User: Which surface of the GGDEF domain of NbdA, a cyclic di-GMP phosphodiesterase from Pseudomonas aeruginosa, does this nanobody cover?

Target: KGLAVMFLDLDHFKRINDSLGHDSGDQLLKIVSERIRSVLRDSDVVARFAGDEFCVLADLTQDHEAHILSQRLMQKMKEPIALDGRTLVMTASVGVSLYPNDGEQCEELLKNAGLALHQSKACGRNNAQFFSR

Starting nanobody: EVQLLESGGGEVQPGGSLRLSCAASGFTFSSYSMSWYRQAPGKQREWVSIILDSGDAYYAESVKGRFTISRDNAKNTLYLQMSSLRAEDTAVYYCARARVEREPGFSIYEPDYWGQGTLVTVKP

Predicted structure:
């Protein structure tokens, strides 16, 4: 029995807001939250941490389930989003840490998922990175 | 001049099917993304589906699995195959050409020309 901690960050959210306006950016965040929940099981948890960053906690039977979930999340974000008569196509970046191999404590798992997210962005965004030492 | 002419609307029973067509002229059809919108009486126009110039197709959640958008670039024609129709699908359906604003890392598609619309009525 394992757990995945995932950070998901919307790629280029500030530029999207600059192009669409902040009211549309708030609508976008609500749609993204709904999309994340639509991919998750009832036992999984999503929370918005700050701005355009979301944290997902997902129970795992097997470690490969985290990879499948991260790909499903990214694919769901690529679906066009209808905003006030316009259609936005964008992507997201994901960082993942796995209990217990990447940490046994909440703080360590969150830190390591954040490091993986940073690596995702450094590798060009629109990808999922798993924490590795 | 850009022209978009919809056809194929009509009355249909619940659970039935219709195929909408949009004949396009006055521009290089294959170079543009194309979309369908609909407007029910008393409601705001809503997005239904878009097909990109790449051929990738996307749908509003309310029609996903029931509607299929397609295009025939040789005939300059956009299609919407509608099946399993419901009363809430009753609306005027509009074909629209979408221009794209491409930014690093995202794209915004905005309709710039519209057809006259074709009425679809799903009987109660």
């Amino acid at each position: 029995k394992g757990l995945a901690v995932m950070f998901l960050d919307l790629d280029h959210f500030k530029r999207i807001n600059d192009s669409l306006g902040h009211d549309s950016g708030d609508q976008l965040l609500k749609i993204v939250s709904e999309r994340i929940r639509s991919v998750l099981r009832d036992s999984d948890v999503v929370a918005r941490f700050a701005g355009d960053e979301f944290c997902v906690l997902a129970d795992l039977t097997q470690d490969h389930e985290a990879h499948i979930l991260s790909q499903r999340l990214m694919q769901k974000m690529k679906e066009p989003i209808a905003l006030d008569g316009r259609t936005l196509v964008m992507t997201a970046s994901v960082g993942v840490s796995l209990y217990p191999n990447d940490g046994e404590q909440c703080e360590e798992l969150l830190k390591n998922a954040g490091l993986a997210l940073h690596q995702s962005k450094a590798c060009g965004r629109n990808n999922a990175q798993f924490f590795s030492r | 001049e850009v022209q978009l002419l919809e056809s194929g609307g009509g009355e249909v029973q619940p659970g039935g099917s219709l195929r909408l067509s949009c004949a396009a002229s006055g521009f290089t059809f294959s170079s543009y993304s194309m979309s369908w919108y609909r407007q029910a009486p008393g409601k705001q126009r809503e997005w239904v589906s878009i097909i990109l110039d790449s051929g990738d197709a996307y749908y509003a959640e309310s029609v996903k699995g029931r509607f299929t958008i397609s295009r025939d670039n040789a005939k300059n024609t956009l299609y919407l195959q509608m099946s399993s129709l419901r009363a809430e699908d009753t609306a005027v359906y509009y074909c629209a050409r979408a221009r794209v604003e491409r930014e690093p890392g995202f794209s915004i598609y905005e309709p710039d020309y519209w057809g006259q619309g074709t009425l679809v009525t799903v009987k109660p």

Expert: It covers a strand, nearby loops and a helix. The binder's CDR3 pairs its backbone with target strand residues Thr87 and Val89, and sets Phe106 among the target's His12, Arg15, Ile16, Leu88 and Met90. CDR2 and the framework cover the area around target Pro80.

Numbering runs sequentially along each chain, without an antibody scheme. All structures and outcomes here are computed, and none is confirmed by experiment.

User: What affinity change is expected from Pro104→Gln, Phe106→Asn and Ile108→Phe in the binder?

Expert: A large decrease. Originally, these CDR3 residues cover the target from His12 to Leu20, along with Arg86, Leu88 and Met90. The mutant cannot be placed reliably, so contacts cannot assign blame. The starting design remains the running best.

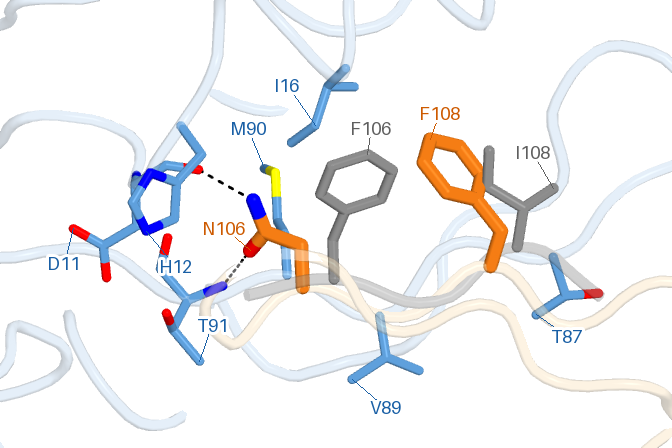
Phe106→Asn and Ile108→Phe near target His12, Ile16 and Met90, with old side chains gray, new ones orange and target residues blue. Here and below, any dashes link polar atoms that lie close in one sampled model; the text counts only contacts that most of the models share.

User: Good or bad for binding: Phe106→Trp?

Expert: Neither, by prediction. Tryptophan keeps most of phenylalanine's target neighbors, trading Leu88 for Ser19. The site seems to accept a larger ring without rewarding it.

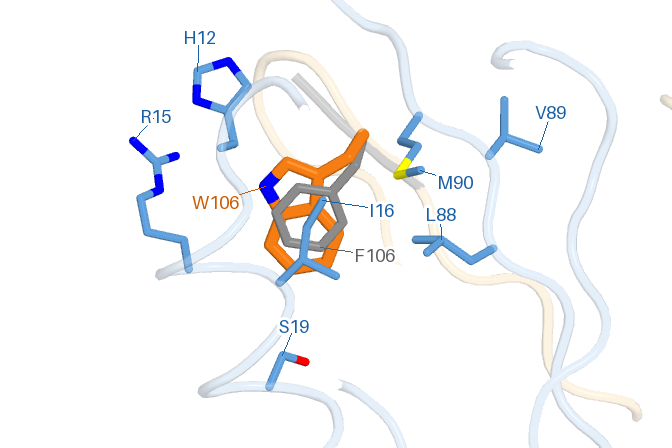
Phe106→Trp near target Arg15, Ile16, Ser19 and Leu88.

User: Does binding get worse or better with Tyr58→Gly?

Expert: Far better, the prediction says. The CDR2 tyrosine rests against target Glu79 and Pro80. Glycine only grazes Pro80, and binder Ile50 now settles against that proline. The ring may have been obstructing a closer fit. This mutant becomes the running best.

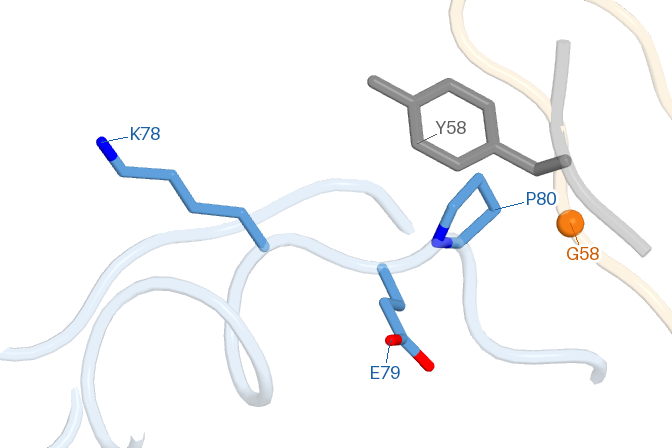
Tyr58→Gly beside target Lys78, Glu79 and Pro80.

User: What is the expected affinity change with Glu103→Gly, Ser107→Ala and Glu110→Thr?

Expert: A slight increase. Position 103 gives up what is by now a marginal contact with target Arg15, Ala107 keeps the backbone hydrogen bond to Val89, and Thr110 stays against Arg86 without the former salt bridge. Binder Glu101 gains a hydrogen bond to target Ser19, and Pro104 reaches His12. No single mutation can take the credit, and all three carry forward.

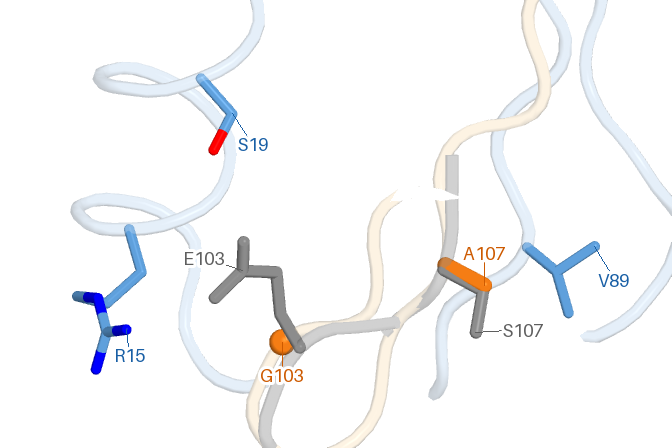
Ser107→Ala and Glu103→Gly with target Arg15, Ser19 and Val89.

User: Are Ala57→Thr, Glu101→Asp and Phe106→Tyr good or bad for binding?

Expert: Neither, as modelled. Position 57 still only brushes target Pro80. The shorter Asp101 loses the hydrogen bond to target Ser19, while Tyr106 makes one and retains the ring's contacts. These changes may offset each other, or each may matter little.

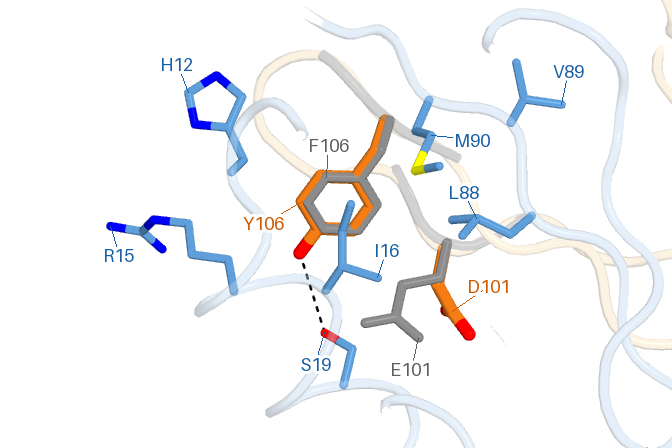
Phe106→Tyr and Glu101→Asp near target Arg15, Ser19 and Met90.

User: Is binding worse or better with Ile50→Tyr?

Expert: Far worse, by prediction. Isoleucine fits against target Pro80 and Thr87, whereas tyrosine merely skims Val89. The framework contacts rearrange too, with binder Tyr37 losing its hydrogen bond to the target's Gly85 backbone. The ring is probably too bulky and displaces the binder.

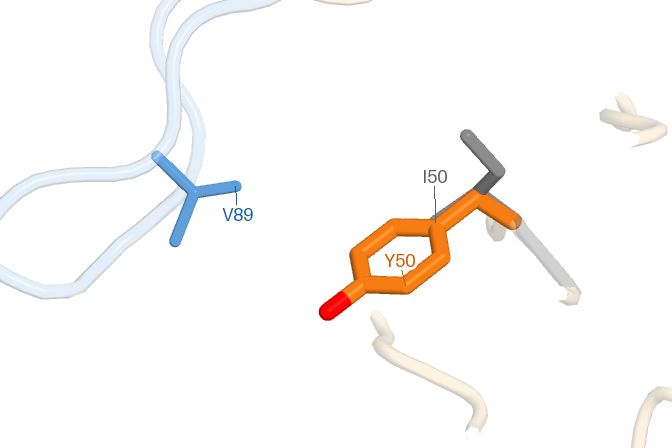
Ile50→Tyr near target Val89, with the old binder laid onto the new pose.

User: How is affinity expected to change with Ile50→Phe, Gly105→Ser and Phe106→Asn?

Expert: It falls sharply. Phe50 still meets target Pro80 and Thr87, and Ser105 adds a backbone hydrogen bond to Thr91, but Asn106 retains only Ile16 and Met90. Losing the ring at 106 is a plausible cause, as is bulk at 50, but this mutant does not separate them.

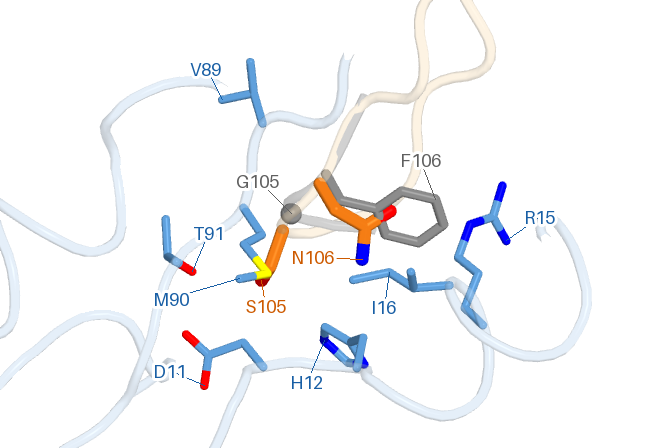
Phe106→Asn and Gly105→Ser near target His12, Ile16, Met90 and Thr91.

User: Good or bad for binding: Ile108→Phe alone?

Expert: Neither, in the prediction. The ring keeps target Ser19, Leu20 and Arg86 and adds Leu88. Gains elsewhere, including a salt bridge from binder Glu101 to Arg86, may be balanced by lost framework bonds to target Gly85 and Glu79.

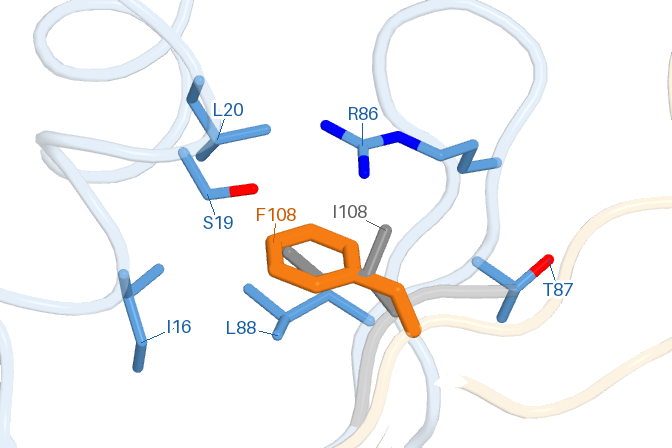
Ile108→Phe among target Ser19, Leu20, Arg86 and Leu88.

User: Does Pro104→Tyr make binding worse or better?

Expert: Worse, as computed. Both side chains lie against target His12 and Arg15, but the mutant loses the bond from binder Glu101 to Ser19. Proline's rigidity may help hold CDR3 in shape.

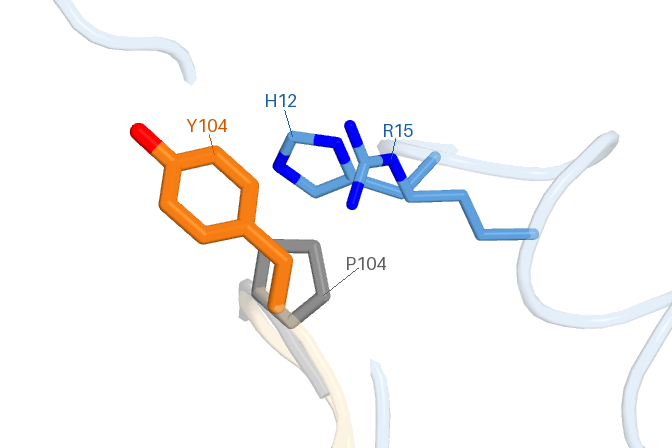
Pro104→Tyr beside target His12 and Arg15.

User: What affinity change is expected for Ile50→Glu?

Expert: None to speak of. Glutamate leaves target Pro80 but hydrogen-bonds to Thr87, and binder Leu52 takes up contact with Pro80 and Val89. Some polar links elsewhere disappear. Position 50 apparently accommodates a flexible, charged side chain more easily than tyrosine's ring.

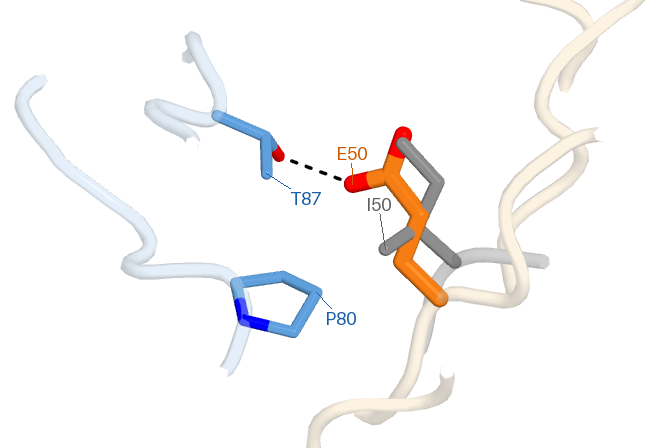
Ile50→Glu beside target Pro80 and Thr87.

User: Is Phe106→Tyr alone good or bad for binding?

Expert: Neither, by prediction. Tyrosine touches the same target residues as phenylalanine, this time without a hydrogen bond to Ser19. The shared ring seems to be what counts.

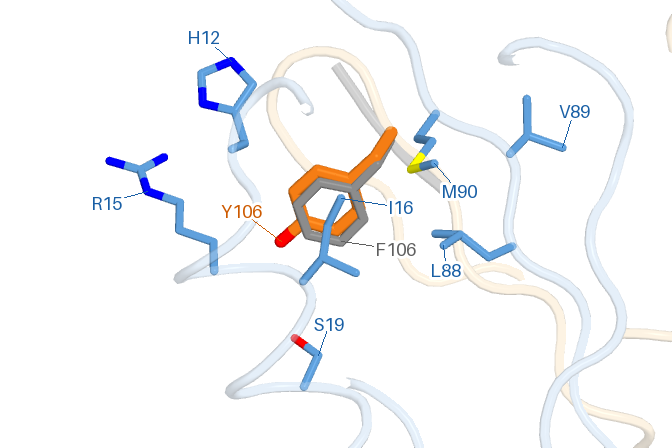
Phe106→Tyr among target His12, Arg15, Ile16, Leu88 and Met90.

User: Does binding get worse or better with Ala57→Phe, Phe106→Leu and Ile108→Leu?

Expert: Far worse, as modelled. Phe57, like alanine, hardly reaches target Pro80, and Leu108 trades Ser19 for Leu88. Leu106 keeps only Arg15 of the ring's neighbors. That suggests hydrophobicity alone is insufficient at 106, though the other mutations may contribute.

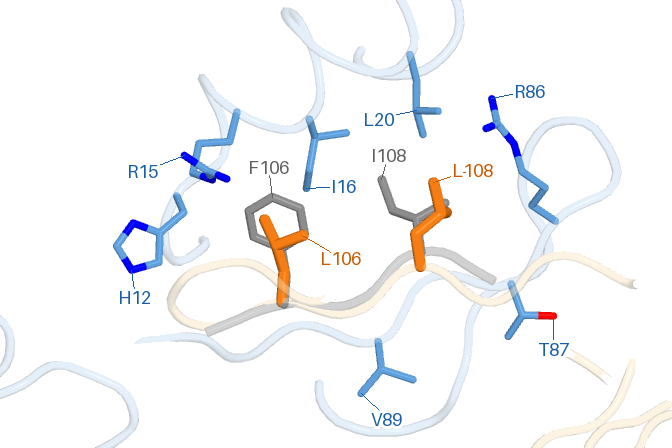
Phe106→Leu and Ile108→Leu near target Arg15, Ile16, Leu20 and Arg86.

User: What is the expected affinity change for Glu101→Leu?

Expert: Essentially none. The hydrogen bond to target Ser19 disappears, and leucine finds no lasting contact in its place, so that bond looks dispensable.

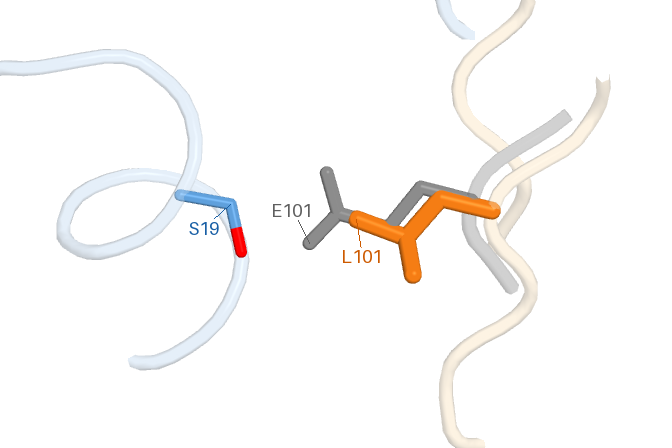
Glu101→Leu near target Ser19.

User: Good or bad for binding: Thr110→Trp?

Expert: Bad, the prediction says. Either residue leans on target Arg86, so the contacts do not explain the decline.

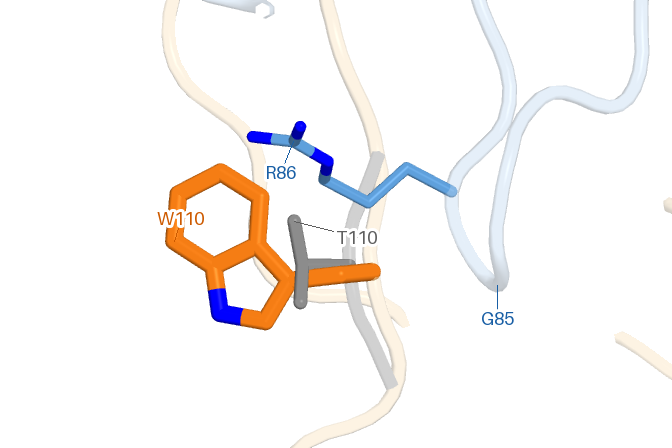
Thr110→Trp beside target Gly85 and Arg86.

User: On the present running best, is binding worse or better with Phe106→Trp?

Expert: Most likely neither, going by the prediction. Tryptophan holds target His12, Ile16 and Met90 while letting go of Arg15 and Leu88. Again, another aromatic ring seems an adequate substitute.

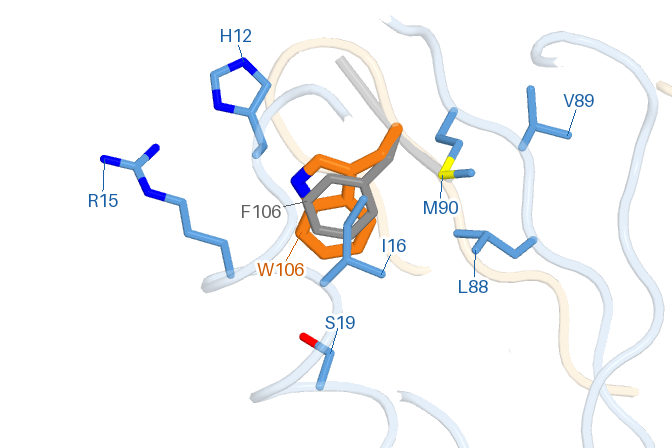
Phe106→Trp near target His12, Ile16 and Met90.

User: What affinity change is expected from Tyr109→Gln?

Expert: A decrease. Glutamine preserves the backbone hydrogen bond and contact with target Thr87 but loses Val89. The tyrosine ring probably contributes by covering that nonpolar side chain.

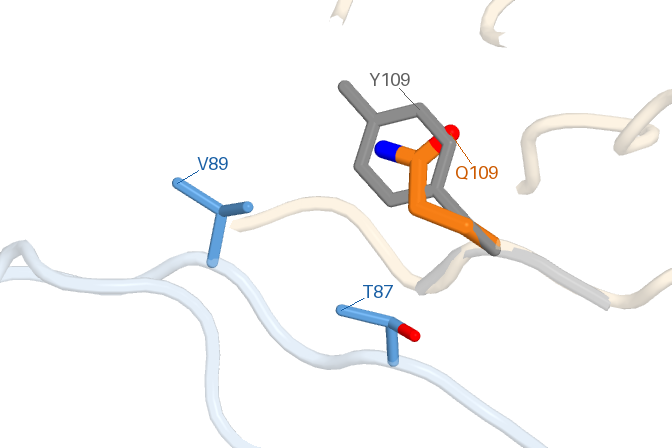
Tyr109→Gln beside target Thr87 and Val89.

User: Good or bad for binding: Leu52→Phe?

Expert: Good, by prediction. Leucine scarcely reaches target Val89, while phenylalanine spans Pro80 and Val89, plausibly burying more nonpolar surface. Binder Trp47 also meets Pro80, and binder Glu61 forms a salt bridge with target Lys76, although it nears the like-charged Glu79. This mutant becomes the running best.

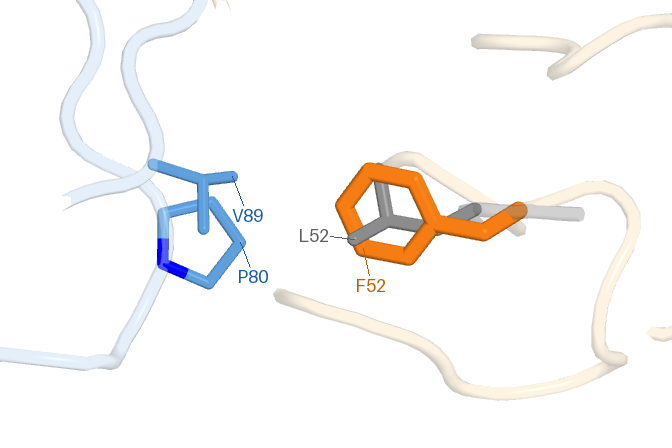
Leu52→Phe beside target Pro80 and Val89.

User: Which design is best overall?

Expert: The one carrying Leu52→Phe, Tyr58→Gly, Glu103→Gly, Ser107→Ala and Glu110→Thr. It has a confidently modelled interface and is predicted to bind far better than the start.

Final nanobody: EVQLLESGGGEVQPGGSLRLSCAASGFTFSSYSMSWYRQAPGKQREWVSIIFDSGDAGYAESVKGRFTISRDNAKNTLYLQMSSLRAEDTAVYYCARARVERGPGFAIYTPDYWGQGTLVTVKP

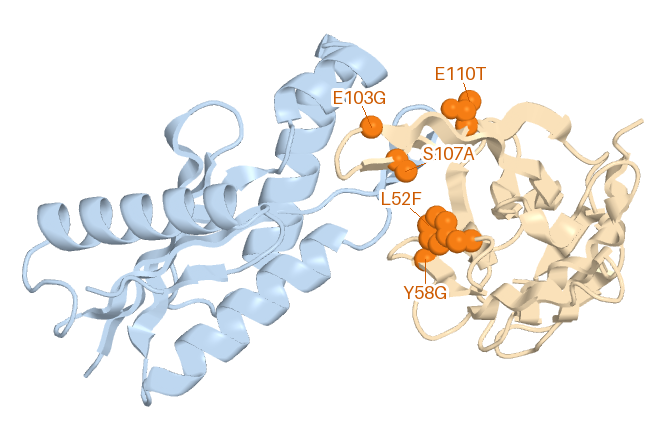
The final complex, with the target pale blue, the binder pale orange and side chains that differ from the start as orange spheres.

User: What does this target want from a binder?

Expert: The predictions favor a CDR3 whose backbone at 107 and 109 pairs with target Val89 and Thr87, with Tyr109 covering Val89. They favor an aromatic residue at binder position 106, against target Ile16 and Met90, where phenylalanine, tyrosine and tryptophan do about equally well. Proline suits 104, and either isoleucine or phenylalanine suits 108.

Around target Pro80, the placement of bulk appears to matter. Glycine at binder position 58 gives the largest predicted gain, phenylalanine at 52 helps, and 50 accepts isoleucine or glutamate.

The predictions argue against tyrosine at 50 or 104, glutamine at 109 and tryptophan at 110. Asparagine and leucine at 106 also look risky, although both appear only alongside other mutations.